# Substitutions in a nanobody against a bacterial Fido domain protein

The starting design was a 125-residue nanobody (VHH), modelled against a largely helical surface of a bacterial Fido domain-containing protein.

Target sequence: MKYLSIEEILILHEYQINTYGGKAGIQDLRMLESAVFRPQTTFDGKDLYETVFEKAVALLFSIIKNHPFVDGSKRTGLHAAITFLELNGHDIAATDSKLVKLGLDITSNLFDEKRAVEILRGF

Starting nanobody: EVQLVESGGGLVQPGGSLRLSCAASGFTSPPLFMSWVRQAPGKGLEWVATISLLGRKIYYVDSVKGRFTISRDNAKKSLYLQMNSLRAEDTAVYYCARGRYYGGADPRSTNFYHRGQGTLVTVSS

Here is the predicted structure of the unmutated complex.
């Protein structure tokens, strides 16, 4: 399993700000660190998130919900999850509009992580 | 599906120049790193150059430093290799590849997730 580092997440965030606008900057570094580590969390010596898709969703939800950046946390979370899936052998074919909708739905608490896993698998 | 398509290869005399292009399609998001690798006749893959998403981290194998320039255009989904002062030992099939992670894991690795079918560069008198 190949995980994204904080440095790699920061590269993705900078790309999102440069491409789509918003204010640069980290709002809460501890929340960023927590979100980036979330896919590696263990309980009783076992991964809390077992599959690559579960880990990708954990990363996505944590970046969105922890809101570690001044702007662009949603876009960065989406980009990070897709990048994580691709690094681990899963190419995702989704339009920007489908990704924006997914991010909005998560922010609005319309579904849980299990449902988001189903959505990502179906892309 | 992910596709990488190289172009711009050809026959050139020593000291000449070529510009290679790679058209990328099927990516939902731009890769953190893109690379050029090459395979000379009868040899294994050799890493040539790597560029990060924002173009701020650029790495070259020593044998091409000062002669080759890697660049990318994320809006056009394209990767480029400007090759100047070409030598006979640059003769190879050149592949565009989706690069390794940032963070020093291995920007110089030839273990790539995706690569194209390649474009042949022949440097000969």
């Amino acid at each position: 399993m190949k995980y994204l580092s904080i440095e790699e997440i920061l590269i993705l965030h900078e790309y999102q700000i440069n491409t789509y606008g918003g204010k640069a900057g980290i709002q809460d570094l501890r929340m960023l660190e927590s979100a980036v580590f979330r896919p590696q969390t263990t309980f009783d010596g076992k991964d809390l998130y077992e599959t690559v898709f579960e880990k990708a969703v954990a990363l996505l939800f944590s970046i969105i919900k922890n809101h570690p950046f001044v702007d662009g946390s949603k876009r960065t979370g989406l980009h990070a999850a897709i990048t994580f899936l691709e690094l681990n052998g899963h190419d995702i074919a989704a339009t920007d509009s489908k990704l924006v909708k997914l991010g909005l739905d998560i922010t609005s608490n319309l579904f849980d992580e299990k449902r988001a896993v189903e959505i990502l698998r179906g892309f | 599906e992910v596709q990488l398509v190289e172009s711009g290869g050809g026959l050139v005399q020593p000291g000449g120049s070529l510009r290679l292009s790679c058209a990328a399609s099927g990516f939902t998001s731009p890769p953190l790193f893109m690379s050029w690798v090459r395979q000379a006749p009868g040899k294994g893959l050799e890493w040539v150059a790597t560029i990060s998403l924002l173009g701020r981290k650029i790495y070259y194998v020593d044998s091409v430093k000062g002669r080759f320039t890697i660049s990318r255009d994320n809006a056009k989904k394209s990767l480029y290799l400007q090759m100047n002062s070409l030598r006979a030992e640059d003769t190879a099939v050149y592949y565009c590849a989706r690069g390794r992670y940032y963070g020093g894991a291995d920007p110089r690795s030839t273990n790539f997730y995706h690569r194209g079918q390649g474009t042949l560069v022949t440097v000969s008198s």

Numbering runs sequentially along each chain and follows no antibody scheme. All structures and binding changes here were predicted, not measured.

CDR1 sat in the middle of the site. Its T28 hydrogen-bonded to the backbone of target I92 and A94, S29 and P30 lay against target H79, and L32 nestled among target E8, I11, L12 and T83. In CDR2, L53 and L54 covered target Y15, while R56 paired with target E14. From CDR3, R98 formed salt bridges with target E86 and D91.

Each trial was made from, and compared with, the best design so far, called the template.

## Trial 1: R98Y

The predicted effect of R98Y on affinity was detrimental. The CDR3 arginine had bridged the acidic target residues E86 and D91, and with tyrosine the binder could not be placed reliably. A rigid, neutral ring probably suited this patch poorly. The template kept R98.

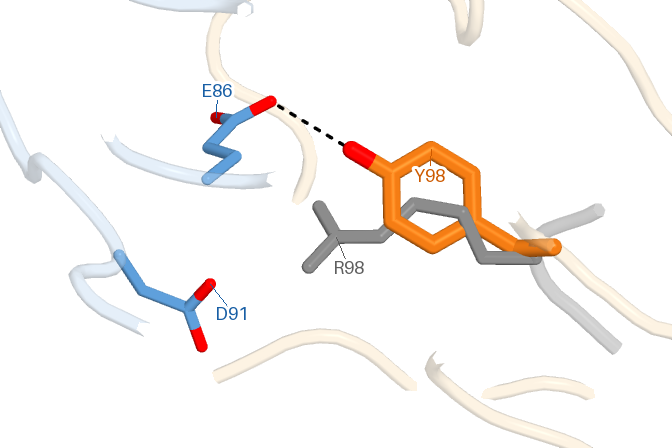
R98Y beside target E86 and D91, with the old side chain gray, the new one orange and target residues blue. In every panel, a dashed line is a polar contact in that particular model; some don't hold up in repeat predictions, and the text doesn't count them.

## Trial 2: S109G

With S109G present, the binder's hold on the target was expected to tighten. This CDR3 serine had made no consistent contact. Glycine only grazed target K2, while binder Y101 lost its contact with that lysine. These contacts did not explain the gain, although glycine may have let the loop settle more comfortably. The variant became the template.

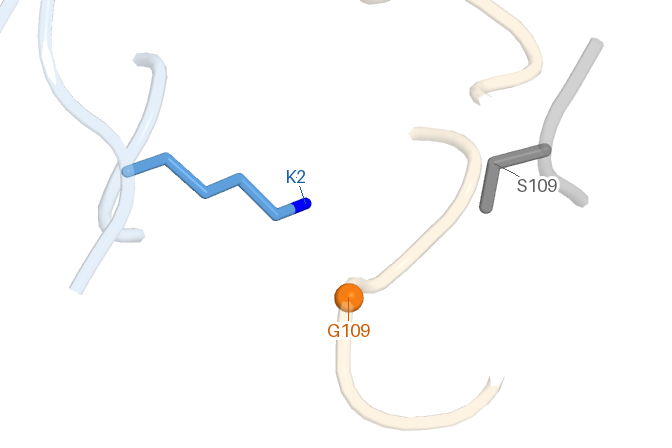
S109G near target K2, with the old binder laid onto the new pose.

## Trial 3: F33L

Relative to the template, F33L sharply reduced predicted binding. The CDR1 phenylalanine had only brushed target E8, and leucine made no lasting contact. Elsewhere, binder R100 came against the similarly charged target K2, and binder Y113 hydrogen-bonded to the backbone of target L87. Those shifts suggested that the ring had helped position CDR3, so its modest direct contact may have understated its role.

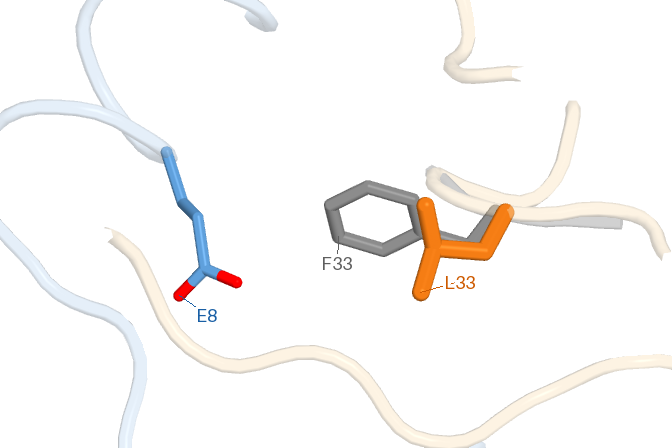
F33L with target E8.

## Trial 4: S29D

With S29D in place, the binder plausibly bound worse, going by the prediction. Serine had rested against target H79 and I82. Aspartate kept the H79 contact and hydrogen-bonded to target Q16, but left I82. Neighbouring binder T28 also lost I82 and its bond to the target I92 backbone, and binder V2 left target D91. The new hydrogen bond apparently did not repay the disturbance to CDR1.

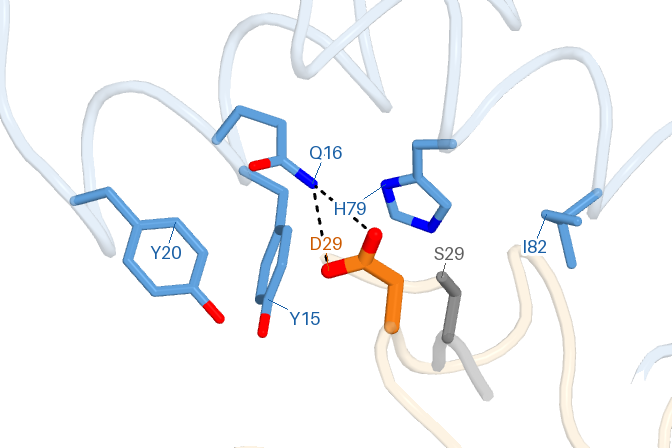
S29D among target Y15, Q16, Y20, H79 and I82.

## Trial 5: F33D

The computed effect of F33D on affinity was severely detrimental. Phenylalanine's light contact with target E8 gave way to a complex with no dependable arrangement. Repulsion from E8 may have contributed, but neutral leucine had also fared badly, which made loss of the aromatic ring the likelier common cause.

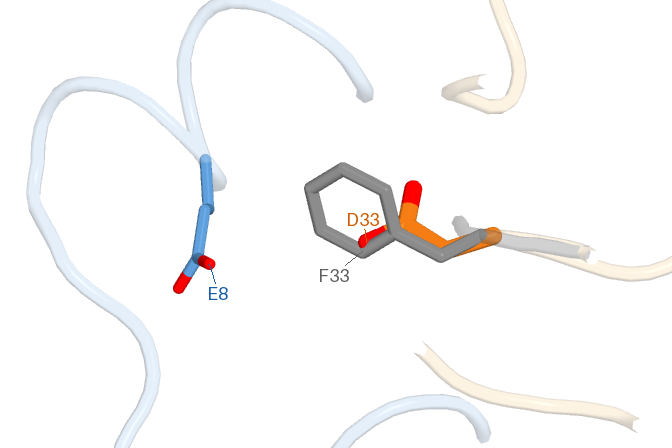
F33D near target E8, with the variant laid onto the earlier design's pose.

## Trial 6: L32N

Once L32N was introduced, the binder's grip was predicted to loosen greatly. Leucine had filled the space between target E8, I11, L12 and T83, whereas the asparagine variant found no convincing fit. Asparagine is similar in size but polar, and burying its amide against a mostly nonpolar surface probably cost too much.

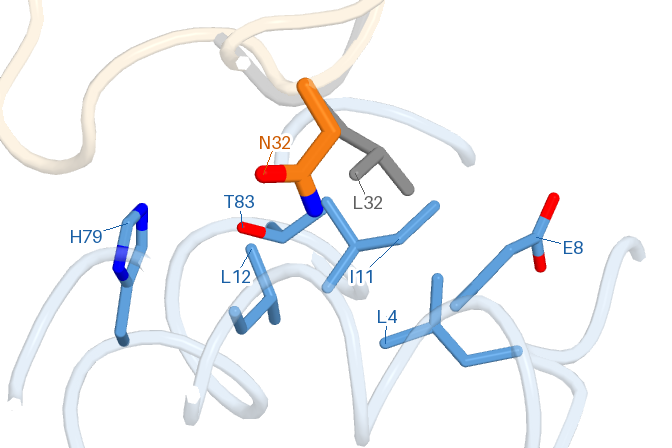
L32N laid onto the earlier design's pose, with target L4, E8, I11, L12, H79 and T83.

## Trial 7: P30T

P30T did essentially nothing to modelled binding. Like proline, threonine lay against target Y15 and kept the backbone hydrogen bond to target H79. It gave up packing against H79 but added a hydrogen bond to Y15. At target D91, binder H114 gained contact as binder V2 lost it. These exchanges seemed to cancel, and proline stayed.

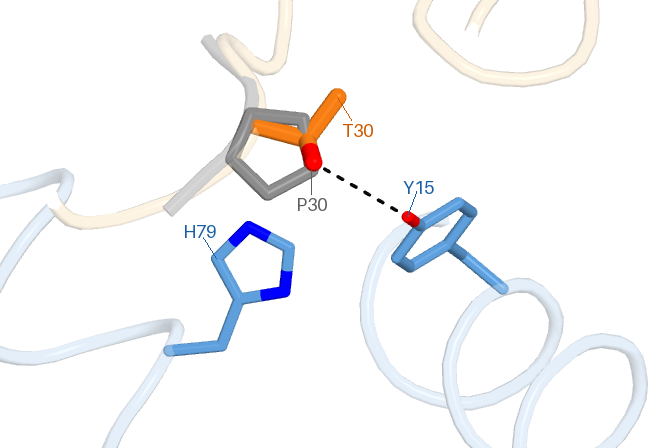
P30T with target Y15 and H79.

## Trial 8: S52D

With S52D in place, the prediction was that the binder plausibly bound better. The CDR2 serine had no regular target partner, and aspartate merely skimmed target I11. Farther away, binder H114 gained a hydrogen bond to target D91. A carboxylate gains little from an isoleucine, so the benefit was probably indirect, perhaps through loop positioning. The template now carried S52D and S109G.

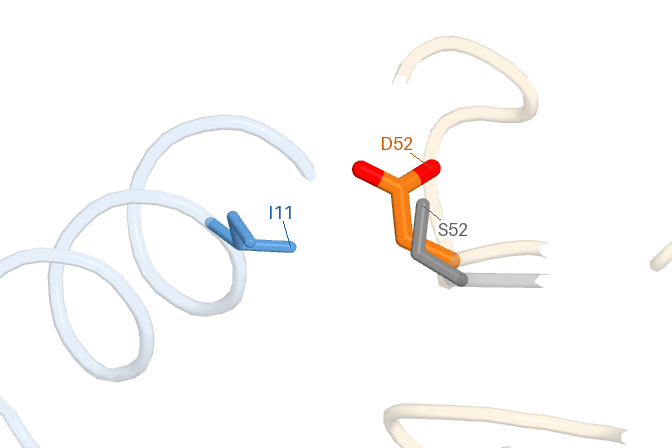
S52D with target I11.

## Trial 9: G109S

No effect on affinity was expected from G109S, which restored the original serine. Neither residue held a persistent target contact in this background. Glycine's earlier advantage may have mattered less once D52 was present, though the contacts did not show why. The template retained G109.

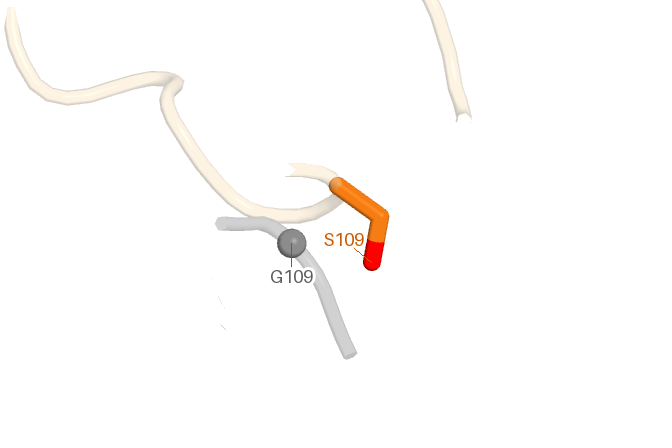
G109S, with no target residue close enough to be drawn.

## Trial 10: P30F

Given P30F, the binder's hold was computed to loosen drastically. Proline had fitted against target Y15 and H79, and the phenylalanine variant had no well-defined placement. The ring may have been hard to accommodate where the CDR1 backbone approached H79. Losing proline was an unlikely explanation by itself, since threonine had been tolerated.

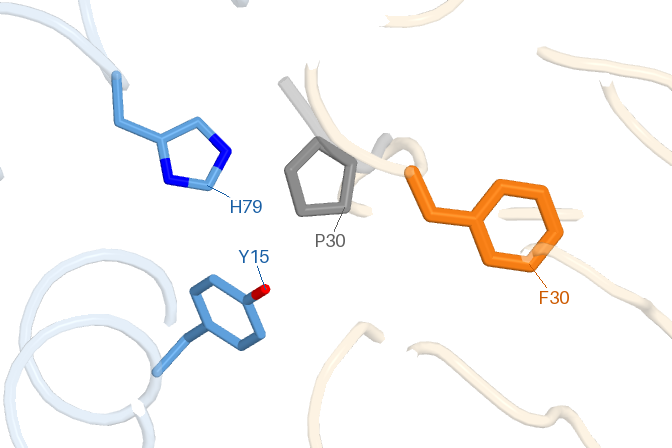
P30F laid onto the earlier design's pose, beside target Y15 and H79.

## Trial 11: D52W

Compared with the template, D52W reduced predicted binding. Tryptophan pressed against target E8 and I11, where aspartate had hardly reached I11, so more contact did not make a better design. The indole may have been too bulky here, or the substitution may have removed an indirect benefit of aspartate. D52 stayed.

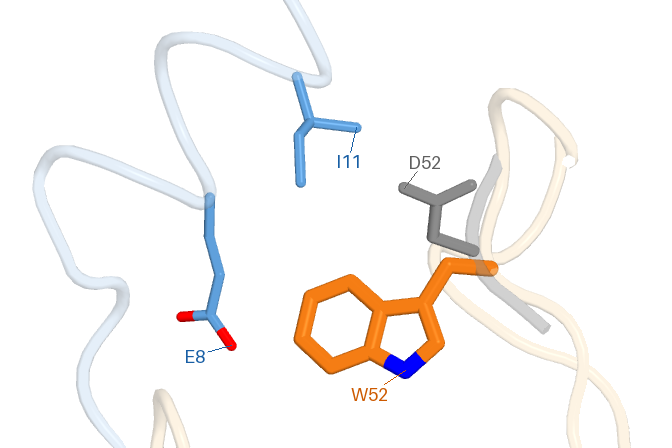
D52W with target E8 and I11.

## Trial 12: P30W

Carrying P30W, the binder plausibly bound worse, as modelled. Tryptophan preserved the contact with target Y15 and the backbone bond to target H79, but lost proline's packing against H79. Binder Y113 also gained contact with target D91. Threonine had shed the same H79 packing harmlessly, so aromatic bulk seemed the likelier problem. Size was not the whole story, however, because the smaller phenylalanine had been more damaging.

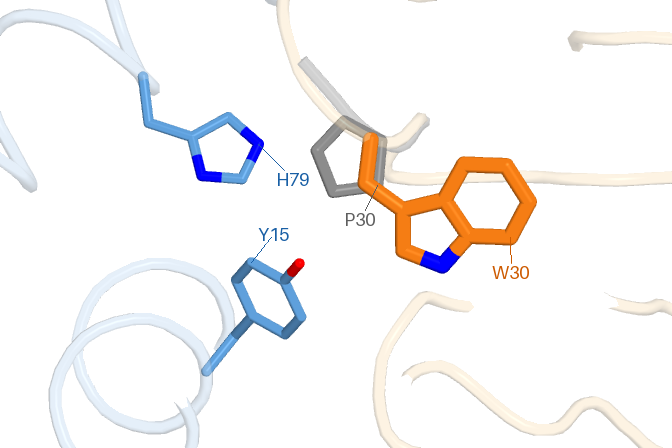
P30W with target Y15 and H79.

## Trial 13: R98N

For R98N, the expected effect on affinity was essentially none. The salt bridges to target E86 and D91 disappeared, but asparagine hydrogen-bonded to E86, and binder Y113 bonded to the backbone of target L87. Read alongside R98Y, this suggested that the positive charge was dispensable when other polar contacts could replace it. The template kept arginine.

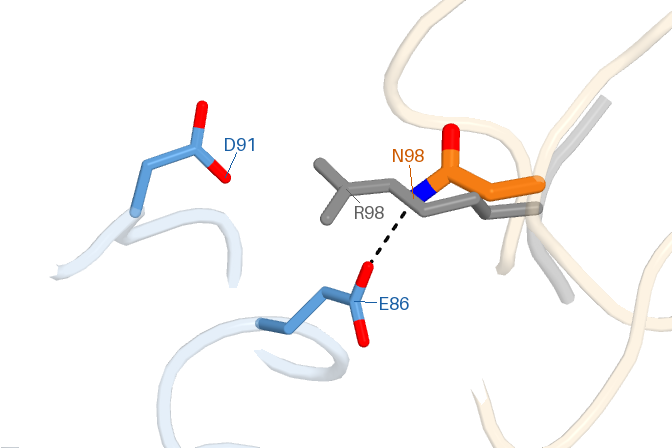
R98N with target E86 and D91.

## Trial 14: R100I

With R100I present, the binder's grip was predicted to hold. In the template, this CDR3 arginine formed a salt bridge with target E8, while isoleucine did not engage the target. The bridge was apparently worth little, as is common when charged groups can interact with water instead. The substitution was not carried forward.

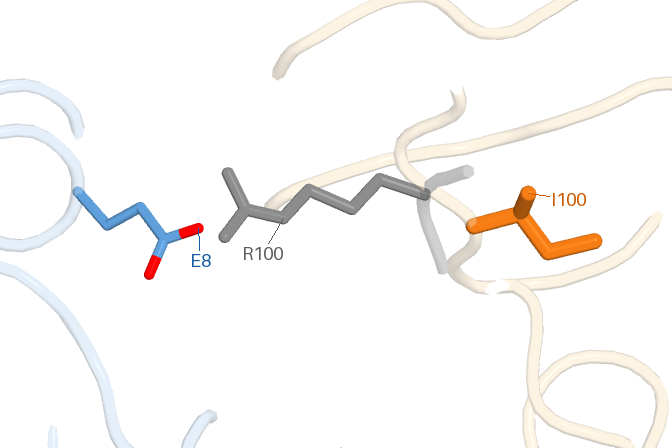
R100I with target E8.

## Trial 15: R100Y

R100Y left computed binding about where the template had it. Tyrosine traded the salt bridge for a glancing contact with target E8. Since both a branched and an aromatic side chain could stand in for arginine, position 100 appeared permissive. The template was unchanged.

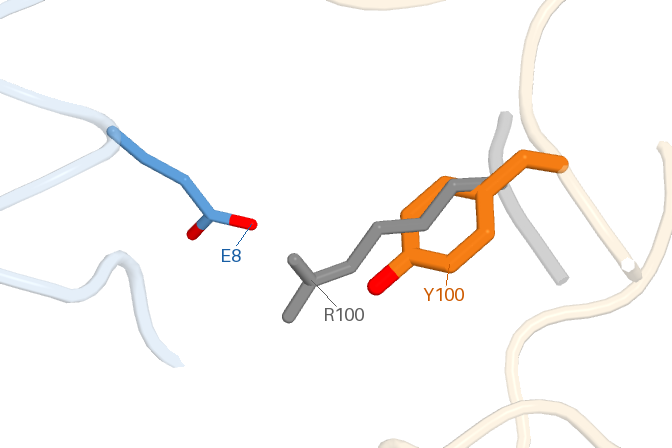
R100Y with target E8.

## The final design: S52D and S109G

The best design overall carried S52D and S109G. It was predicted to bind far better than the start, with a confidently modelled interface.

Final sequence: EVQLVESGGGLVQPGGSLRLSCAASGFTSPPLFMSWVRQAPGKGLEWVATIDLLGRKIYYVDSVKGRFTISRDNAKKSLYLQMNSLRAEDTAVYYCARGRYYGGADPRGTNFYHRGQGTLVTVSS

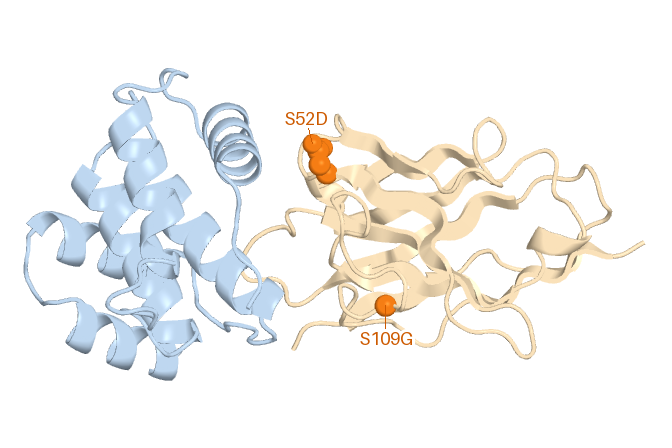
The whole final complex, with the target pale blue, the binder pale orange and the S52D and S109G substitutions as orange spheres.

## What this target wants from a binder

The predictions favored preserving CDR1: hydrophobic L32 against target I11, L12 and T83, aromatic F33 beside it, and a compact proline or threonine at position 30, with its backbone bonded to target H79. Small, neutral S29 was preferred to aspartate, perhaps because it let T28 stay against target I82 and I92.

In the final model, binder L53 and L54 covered the target helix around Y15, R56 and K57 paired with target E14 and E7 respectively, and H114 bonded to target D91. None of those positions was varied, so their importance remained an inference. Position 98 accepted arginine or asparagine as a polar partner for target E86, and position 100 tolerated both replacements tried.

The favored substitutions, S52D and S109G, made little direct contact, and glycine's advantage was no longer evident alongside D52. The predictions argued against aromatics at binder positions 30, 52 and 98, aspartate at 29, a polar residue at 32, and removing the ring at 33.